# Swaps in a minibinder against a bacterial GrpB family protein

The target was a bacterial GrpB family protein.

Target sequence: MNVIVVAHDPRWARDFERESEALHAALDTPPVAVHHIGSTAIAGILAKPVVDLLGVVADLDRIDRCSATMRGLGYEVMGPYGIEGRRYFRKSGADGRRTHHLHVFAAGSPQIERHLAFRDYLREHPSKAAEYSALKARLAADGASMDAYIEAKAPFIAATDALAVDWYRRRDCRGSAGTSPG

Starting binder: SLLESYKKYLSIKDPNDKRFYKLYIEREMLRRAYDYYKERDPEYGAFLKFLANKVQDKWLDHEIGQ

This is the structural model for those sequences.
């Protein structure tokens, strides 16, 4: 009913690394890349304590053929679950609480850029990250319902996505131009 | 079908589950409309795809815990 968010936990990054390693070890054709995304990937932001992973594959058929292996790793296989071009997997601990979400997209999906840009932008802009965390703290302290929480965050996320994608693309151009020595 | 999906939505008691299913139905309605119009009226199809993407992005952002 009420929103539960917690302070950033550095163990989330280690948890992500272990899960990424487990995926690479178990899958015959592992994803091309696995990224830590969402608020648990950004220091200084309150987050729901569920580690979100973004997997990148050459094509979705590769991960579709791995459903049994994914179940063996403890994942529920959800298919697209309403998101075009996604394969979604969710994992819970022994107590039944959600621990991991894996979102897989094919290379070139705009969802890859959007979520990496959001993460990287807030990592690089700590005052913006703090602003977002303060919004979450206020909503949780006010006892916002989950519906109210989602709706109250949406303008911030949308504005930040626009800034982040633009910033992320310009960063790539700057890097290509070689403007920073070592 | 969409009617069967709506009947399922009505039966859901947990408000969090009900919200997820409502967003799922909204996205599916827009996707089906886009599929119908994408070649028949490409400008309207593009608008429907824009709307479907906005609904999809909000749903995905919620699931990712952003």
């Amino acid at each position: 009913m009420n929103v539960i968010v917690v302070a950033h936990d550095p163990r989330w990054a280690r948890d992500f690394e272990r899960e990424s390693e487990a995926l690479h070890a178990a899958l015959d054709t592992p994803p091309v890349a696995v990224h830590h995304i969402g608020s648990t990937a950004i220091a200084g932001i309150l987050a729901k304590p569920v580690v979100d992973l973004l997997g990148v594959v050459a094509d979705l058929d590769r991960i579709d053929r791995c459903s049994a292996t994914m179940r063996g790793l403890g994942y529920e296989v959800m298919g697209p679950y309403g998101i075009e071009g996604r394969r979604y997997f969710r994992k819970s601990g022994a107590d039944g609480r959600r621990t991991h979400h894996l979102h897989v997209f094919a290379a070139g999906s705009p969802q890859i850029e959007r979520h990496l840009a959001f993460r990287d932008y807030l990592r690089e802009h700590p005052s913006k990250a703090a602003e977002y965390s303060a919004l979450k703290a206020r909503l949780a302290a006010d006892g916002a319902s989950m519906d109210a929480y989602i709706e109250a965050k949406a303008p911030f996320i949308a504005a930040t996505d626009a800034l982040a994608v633009d910033w992320y693309r310009r960063r790539d151009c700057r890097g290509s131009a070689g403007t920073s020595p070592g | 079908s969409l009617l069967e999906s709506y009947k399922k939505y009505l039966s859901i008691k947990d408000p969090n589950d009900k919200r997820f299913y409502k967003l799922y139905i909204e996205r599916e309605m827009l996707r089906r409309a886009y599929d119908y119009y994408k070649e028949r009226d490409p400008e309207y199809g593009a608008f429907l795809k824009f709307l479907a993407n906005k609904v999809q992005d909000k749903w995905l952002d919620h699931e990712i815990g952003q």

All structures and changes in binding were predicted by computation, and none was checked by experiment.

## E63A and Q66E

Binder E63, in helix 3, packed against target Y81, formed a salt bridge with R86 and made a backbone hydrogen bond to H101. The binder's last residue, Q66, rested on target F118 and made backbone hydrogen bonds to Y132, K136 and K153. With both swaps made, the binder was predicted to grip far more loosely than the starting design, which remained the baseline.

The candidate could not be placed reliably on the target. Alanine cannot form the salt bridge, and glutamate adds charge beside the terminal carboxylate, so either swap may have contributed.

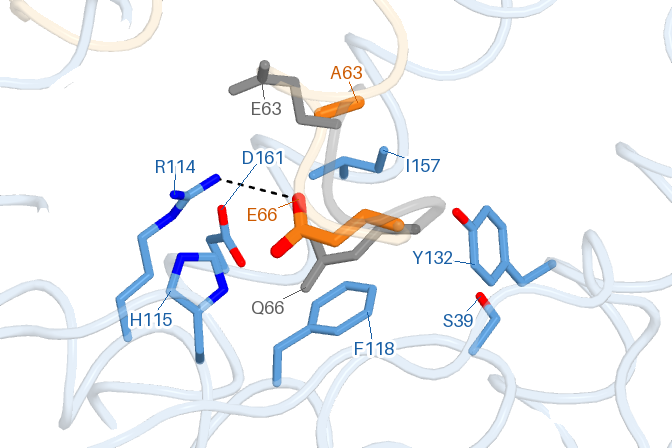
Binder swaps E63A and Q66E near target H115, F118 and Y132, with old side chains gray, new ones orange and target residues blue. Here and below, any dashes link polar atoms that lie close in one sampled model; the description keeps to bonds found in a majority of the models.

## R19W and L60A

Binder R19, in helix 2, lay against target M146 and paired with D147. Binder L60, in helix 3, sat among target I83, R86, Q111 and H115. The predicted effect of the two swaps on binding was negative, and neither was kept.

No dependable binding position emerged. Alanine probably left the leucine's space unfilled, although the bulky tryptophan could also have been responsible.

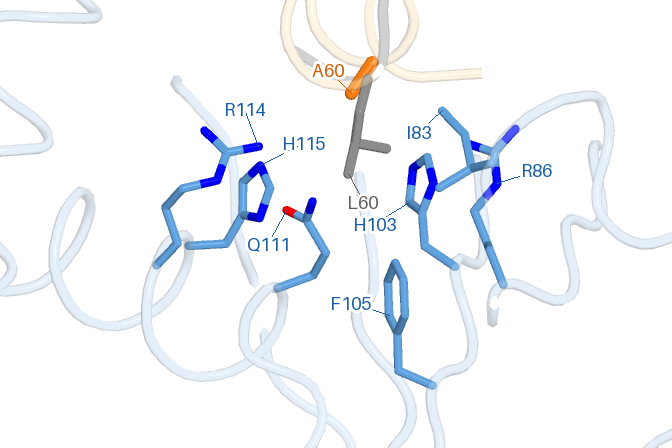
Binder L60A, overlaid on the baseline's pose, among target I83, R86, Q111 and H115.

## Q66S

This candidate changed only the binder's terminal Q66, which covered target F118 while its backbone bonded to Y132, K136 and K153. In the Q66S variant, the modelled interaction was weakened, so the baseline stood.

The placement of the binder was uncertain. Serine offers the same backbone groups, which suggests that the longer glutamine side chain helped seat the tail.

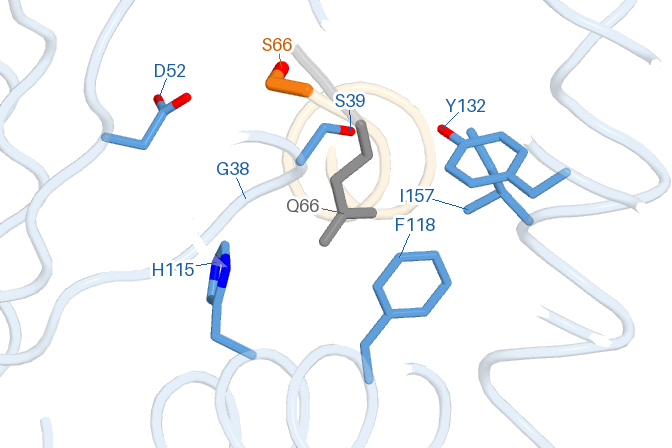
Binder Q66S near target H115, F118 and Y132.

## R19M

Binder R19, which touched target M146 and formed a salt bridge with D147, became methionine. Once this swap was made, the binder was expected to hold the target more tightly, and the candidate became the baseline.

M19 packed against target D147 and I150, while binder K22 took over the salt bridge. Binder R27 gained a hydrogen bond to the backbone of target G82, and binder R31 paired with target E84, though binder Q56 lost its bond to the E84 backbone. A flexible nonpolar chain probably suited the surface around I150.

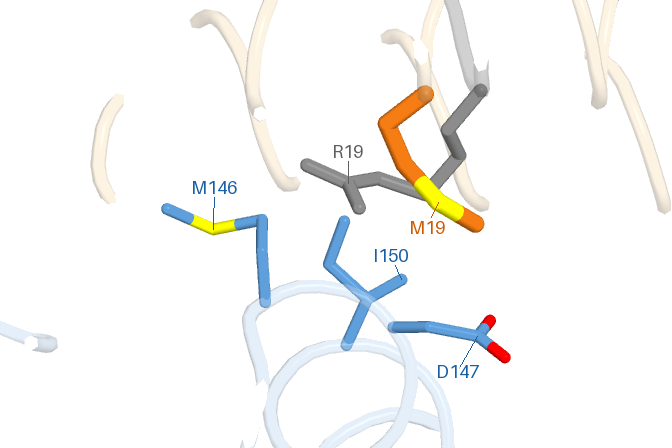
Binder R19M beside target M146, D147 and I150.

## D57A and I64W

In helix 3, binder D57 hydrogen-bonded to target Q111 and formed a salt bridge with R114, while binder I64 nestled against target I37, H103 and H115. The computed effect on binding was strongly negative, and both swaps were dropped.

There was no trustworthy pose to inspect. Tryptophan may have been too large for the isoleucine's site, but its effect could not be separated from the removal of the aspartate.

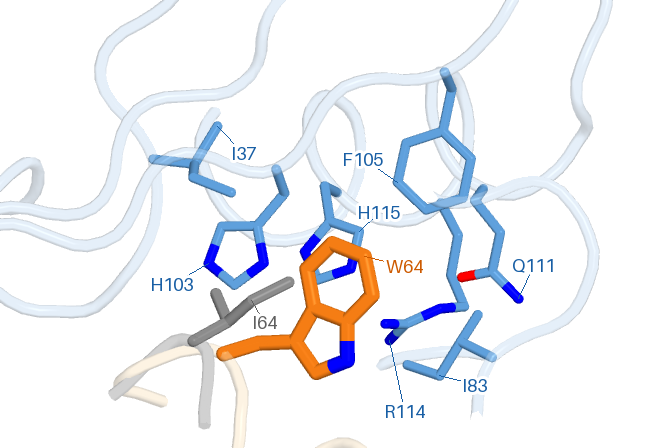
Binder I64W among target I37, H103 and H115.

## P15S and W59L

Binder P15, in helix 2, only grazed target M146, and binder W59, in helix 3, made little contact with target Y81 and I83. In this variant, the predicted interaction was strengthened, and both swaps entered the baseline.

S15 made marginal contact with target M1 and M146, whereas L59 settled against target I83. Binder D17 gained a salt bridge with target R98, although binder D57, K58 and E63 lost contact with target Q111, E151 and Y88, respectively. Leucine may have fitted better than the large indole, or replacing proline may have let helix 2 adjust.

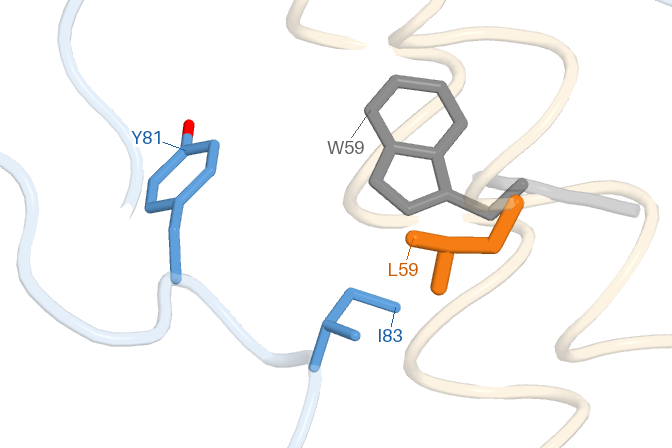
Binder W59L beside target Y81 and I83.

## E63Y

Tyrosine replaced binder E63, which held a salt bridge with target R86 and a backbone hydrogen bond to H101. With this swap, the binder was predicted to grip more loosely than the baseline, so glutamate stayed.

Y63 kept the backbone bond and packed against target Y81 and Y88. However, target R86 lost both the salt bridge and its contact with binder L60, and binder D17 parted from target R98. Aromatic packing apparently did not make up for the missing charge pair.

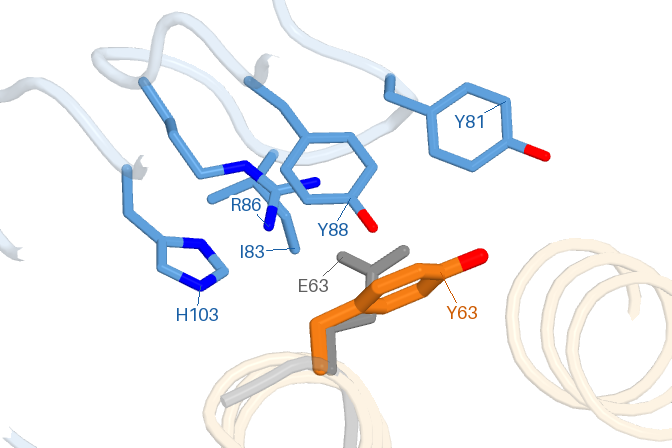
Binder E63Y near target Y81, R86 and Y88.

## F20Y and I64E

Binder F20, in helix 2, leaned on target Y81, and binder I64 contacted target I37, D52, H103 and H115. The modelled effect of these swaps on binding was strongly negative, leaving the baseline unchanged.

The complex could not be modelled with confidence. Glutamate would bring a negative charge into a partly nonpolar site near target D52, a plausible penalty, though the added hydroxyl at binder position 20 was not tested alone.

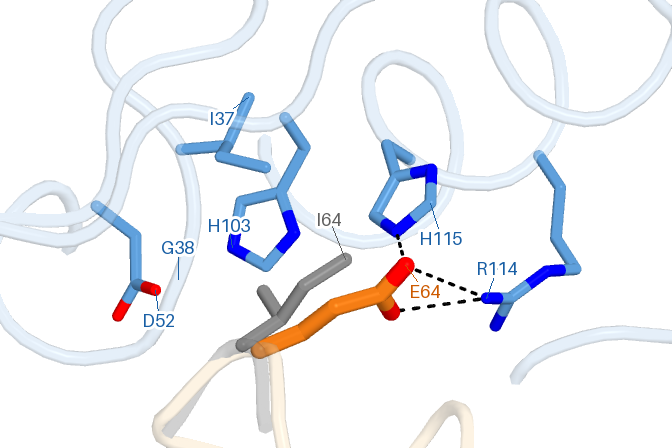
Binder I64E among target I37, D52, H103 and H115.

## D61L

Binder D61, in helix 3, formed a salt bridge with target R114 and touched I157, but also lay near the like charge of target D161. In the D61L variant, the predicted interaction was greatly weakened, and the candidate was set aside.

L61 packed against target A154 and I157, without the salt bridge. Binder K58, L59 and L60 lost their respective contacts with target A154, I83 and R86. In this baseline, the swap seems to have unsettled the neighbouring stretch of helix.

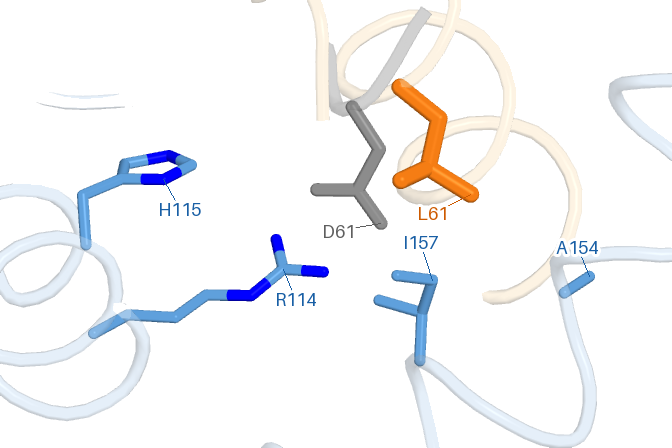
Binder D61L near target R114, A154 and I157.

## L60F and I64V

Binder L60 fitted among target I83, R86, Q111 and H115, and binder I64, one helical turn along, met target I37, D52, H103 and H115. After both swaps, the binder was expected to hold on more loosely than the baseline, and neither was retained.

F60 reached target F105 but lost R86, while the shorter V64 no longer reached target D52. Both residues were still hydrophobic, so shape probably mattered at one or both sites.

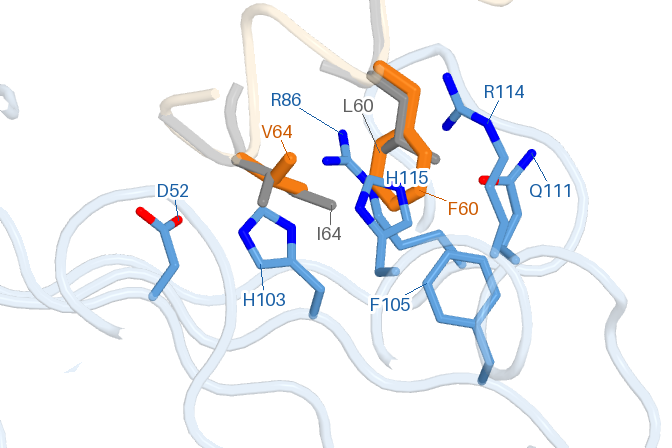
Binder L60F and I64V near target D52, R86, F105 and H115.

## D57W and G65Y

Binder D57 paired with target R114, and binder G65, in the loop after helix 3, hydrogen-bonded through its backbone to target S39. The predicted effect on binding was strongly negative, and the baseline was kept.

The binder shifted on the target. W57 lay against target R114 and D161, while Y65 left S39 to contact target R114, F118, Y132, K153 and I157. Other contacts formed too, but binder D17, L59 and L60 lost their respective hold on target R98, I83 and R86. The glycine's site may have had no room for a ring, although tryptophan could also have driven the shift.

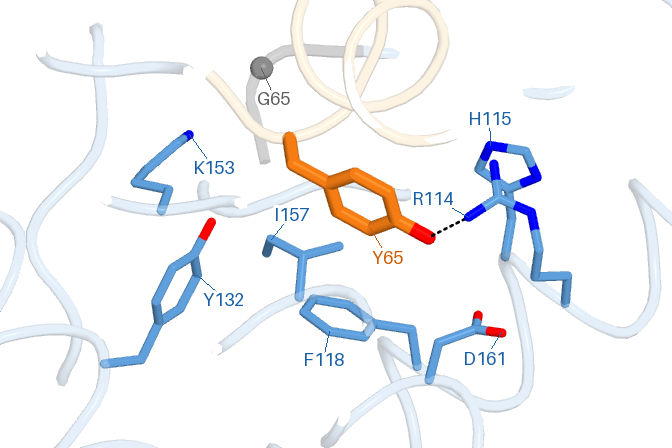
Binder G65Y among target R114, F118, Y132, K153 and I157.

## F20S

Small, polar serine replaced binder F20, whose ring rested against target Y81. In this variant, the computed interaction was greatly strengthened, and F20S joined the baseline.

S20 scarcely reached Y81, but binder Y24 now packed against it. Binder R27 settled onto target G82, and binder Q56 regained its hydrogen bond to the backbone of target E84. Binder R31 lost its salt bridge with E84, and binder K58 left target A154. The phenyl ring may have kept its neighbours from fitting closely against this target loop.

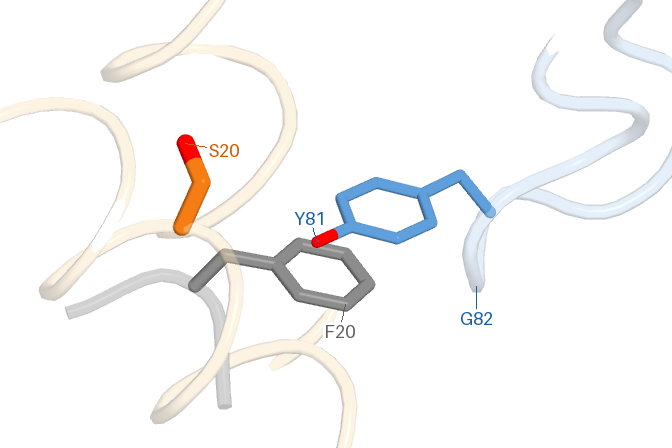
Binder F20S beside target Y81 and G82.

## D57H

Histidine replaced binder D57, which had no persistent target contact in this baseline. With the swap made, the binder was predicted to grip about as tightly as before, and aspartate was retained.

H57 packed against target R114 and hydrogen-bonded to it, while binder L60 gained contact with target F105. These additions brought no clear benefit, and the contacts alone did not explain why.

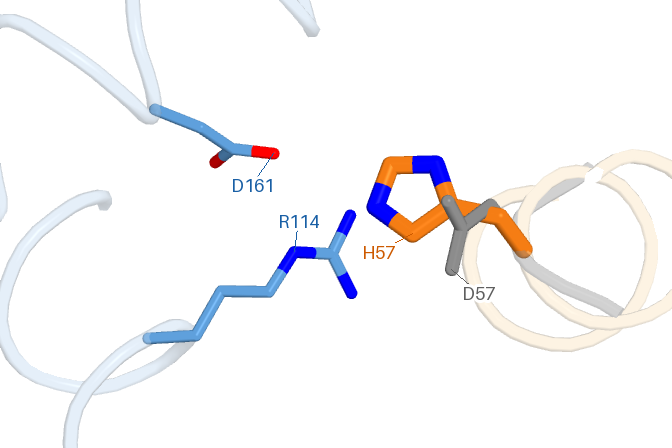
Binder D57H near target R114 and D161.

## Y21T

Binder Y21, in helix 2, only brushed target Y81 before being swapped for threonine. The modelled effect on binding was negative, so tyrosine stayed.

T21 made similarly faint contact with Y81, leaving no explanation at the interface. Threonine's branched side chain is less favourable in a helix, and the tyrosine may have supported the binder's own fold.

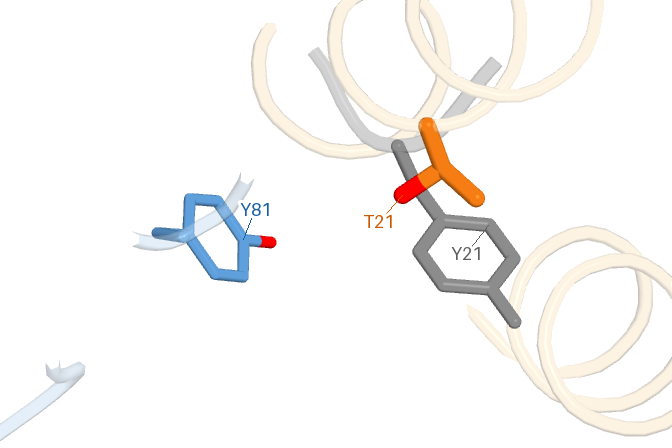
Binder Y21T beside target Y81.

## K22M

Binder K22, in helix 2, formed a salt bridge with target D147. In the K22M variant, the predicted interaction was preserved at about the same strength, and the baseline did not change.

M22 made no lasting contact with the target. The salt bridge therefore seemed to contribute little, as is common for charge pairs that compete with water.

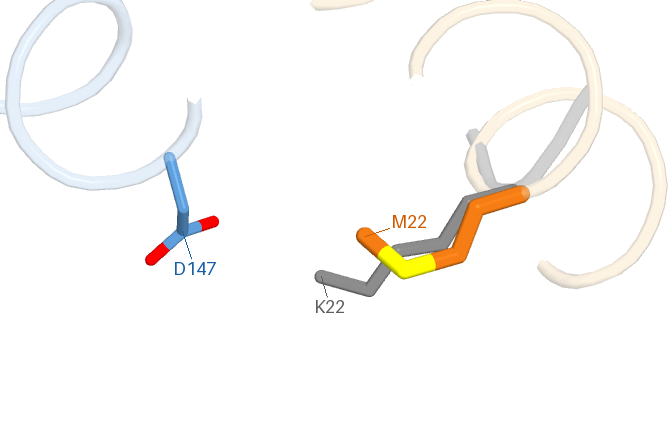
Binder K22M near target D147.

## N16L and L60I

Binder N16, in helix 2, lightly touched target K48 and M146, while binder L60 packed among target I83, R86, Q111 and H115. With both swaps, the binder was expected to grip more loosely than the baseline, and the candidate was dropped.

L16 made fuller contact with K48 and M146, but I60 kept only I83, and binder Q56 lost its bond to the backbone of target E84. Isoleucine branches closer to the backbone and probably filled the site less well, although the swaps were not tested separately.

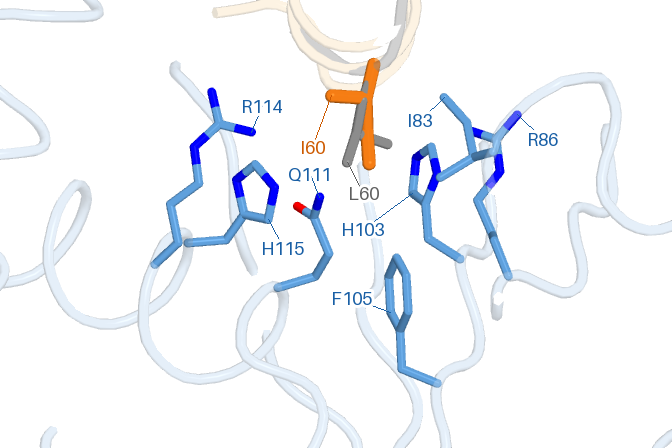
Binder L60I near target I83, R86, Q111 and H115.

## R27V and D61L

Binder R27, in helix 2, lay against target G82 and hydrogen-bonded to its backbone. Binder D61 paired with target R114 and touched I157. The predicted effect of the two swaps on binding was positive, and both were carried forward.

V27 hardly reached G82, but binder R31 took over the hydrogen bond and also packed against target E84, restoring their salt bridge. L61 kept the contact with I157 and gave up R114. Since D61L alone had fared far worse in an earlier baseline, its effect probably depended on context, with F20S or R27V accommodating it. Alternatively, a gain from R27V may have outweighed a continuing cost.

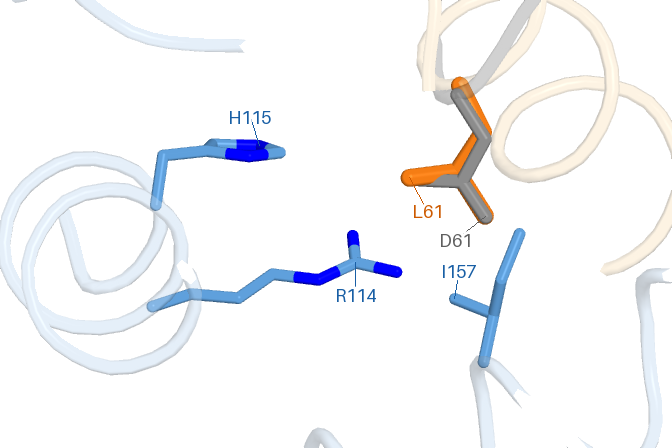
Binder D61L near target R114, H115 and I157.

## The design with P15S, R19M, F20S, R27V, W59L and D61L

This last candidate was the best overall. It was predicted to bind far better than the starting design, and its interface was modelled with confidence.

Final binder: SLLESYKKYLSIKDSNDKMSYKLYIEVEMLRRAYDYYKERDPEYGAFLKFLANKVQDKLLLHEIGQ

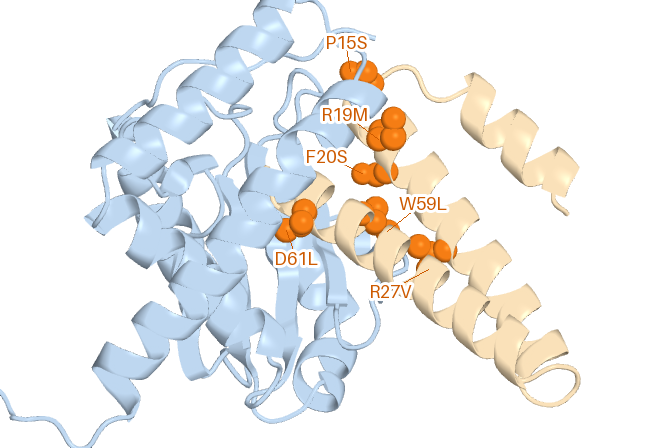
The whole final complex, with the target pale blue, the binder pale orange and side chains that differ from the start as orange spheres.

## What the predictions favoured

The end of binder helix 3 and its tail appeared to carry the interface. The predictions favoured leucine at 60 against target I83, R86 and Q111, glutamate at 63 opposite target R86, and isoleucine at 64 against target I37, H103 and H115. In the tail, they favoured glycine at 65 beside target S39 and glutamine at 66 on target F118. Every candidate that altered these positions fared worse, though only 63 and 66 were tested alone. The results argued against reshaping 60 or 64, adding charge at 64 and adding bulk at 65.

On binder helix 2, the predictions favoured methionine at 19 against target M146, D147 and I150, a small residue in place of phenylalanine at 20, and tyrosine over threonine at 21. In the best design, binder Y24 and R31 engaged the target loop from Y81 to E84. Serine at 15, valine at 27 and leucines at 59 and 61 were favoured only in paired swaps, and leucine at 61 should not be assumed to transfer to another design. Binder positions 22 and 57 each tolerated an uncharged replacement.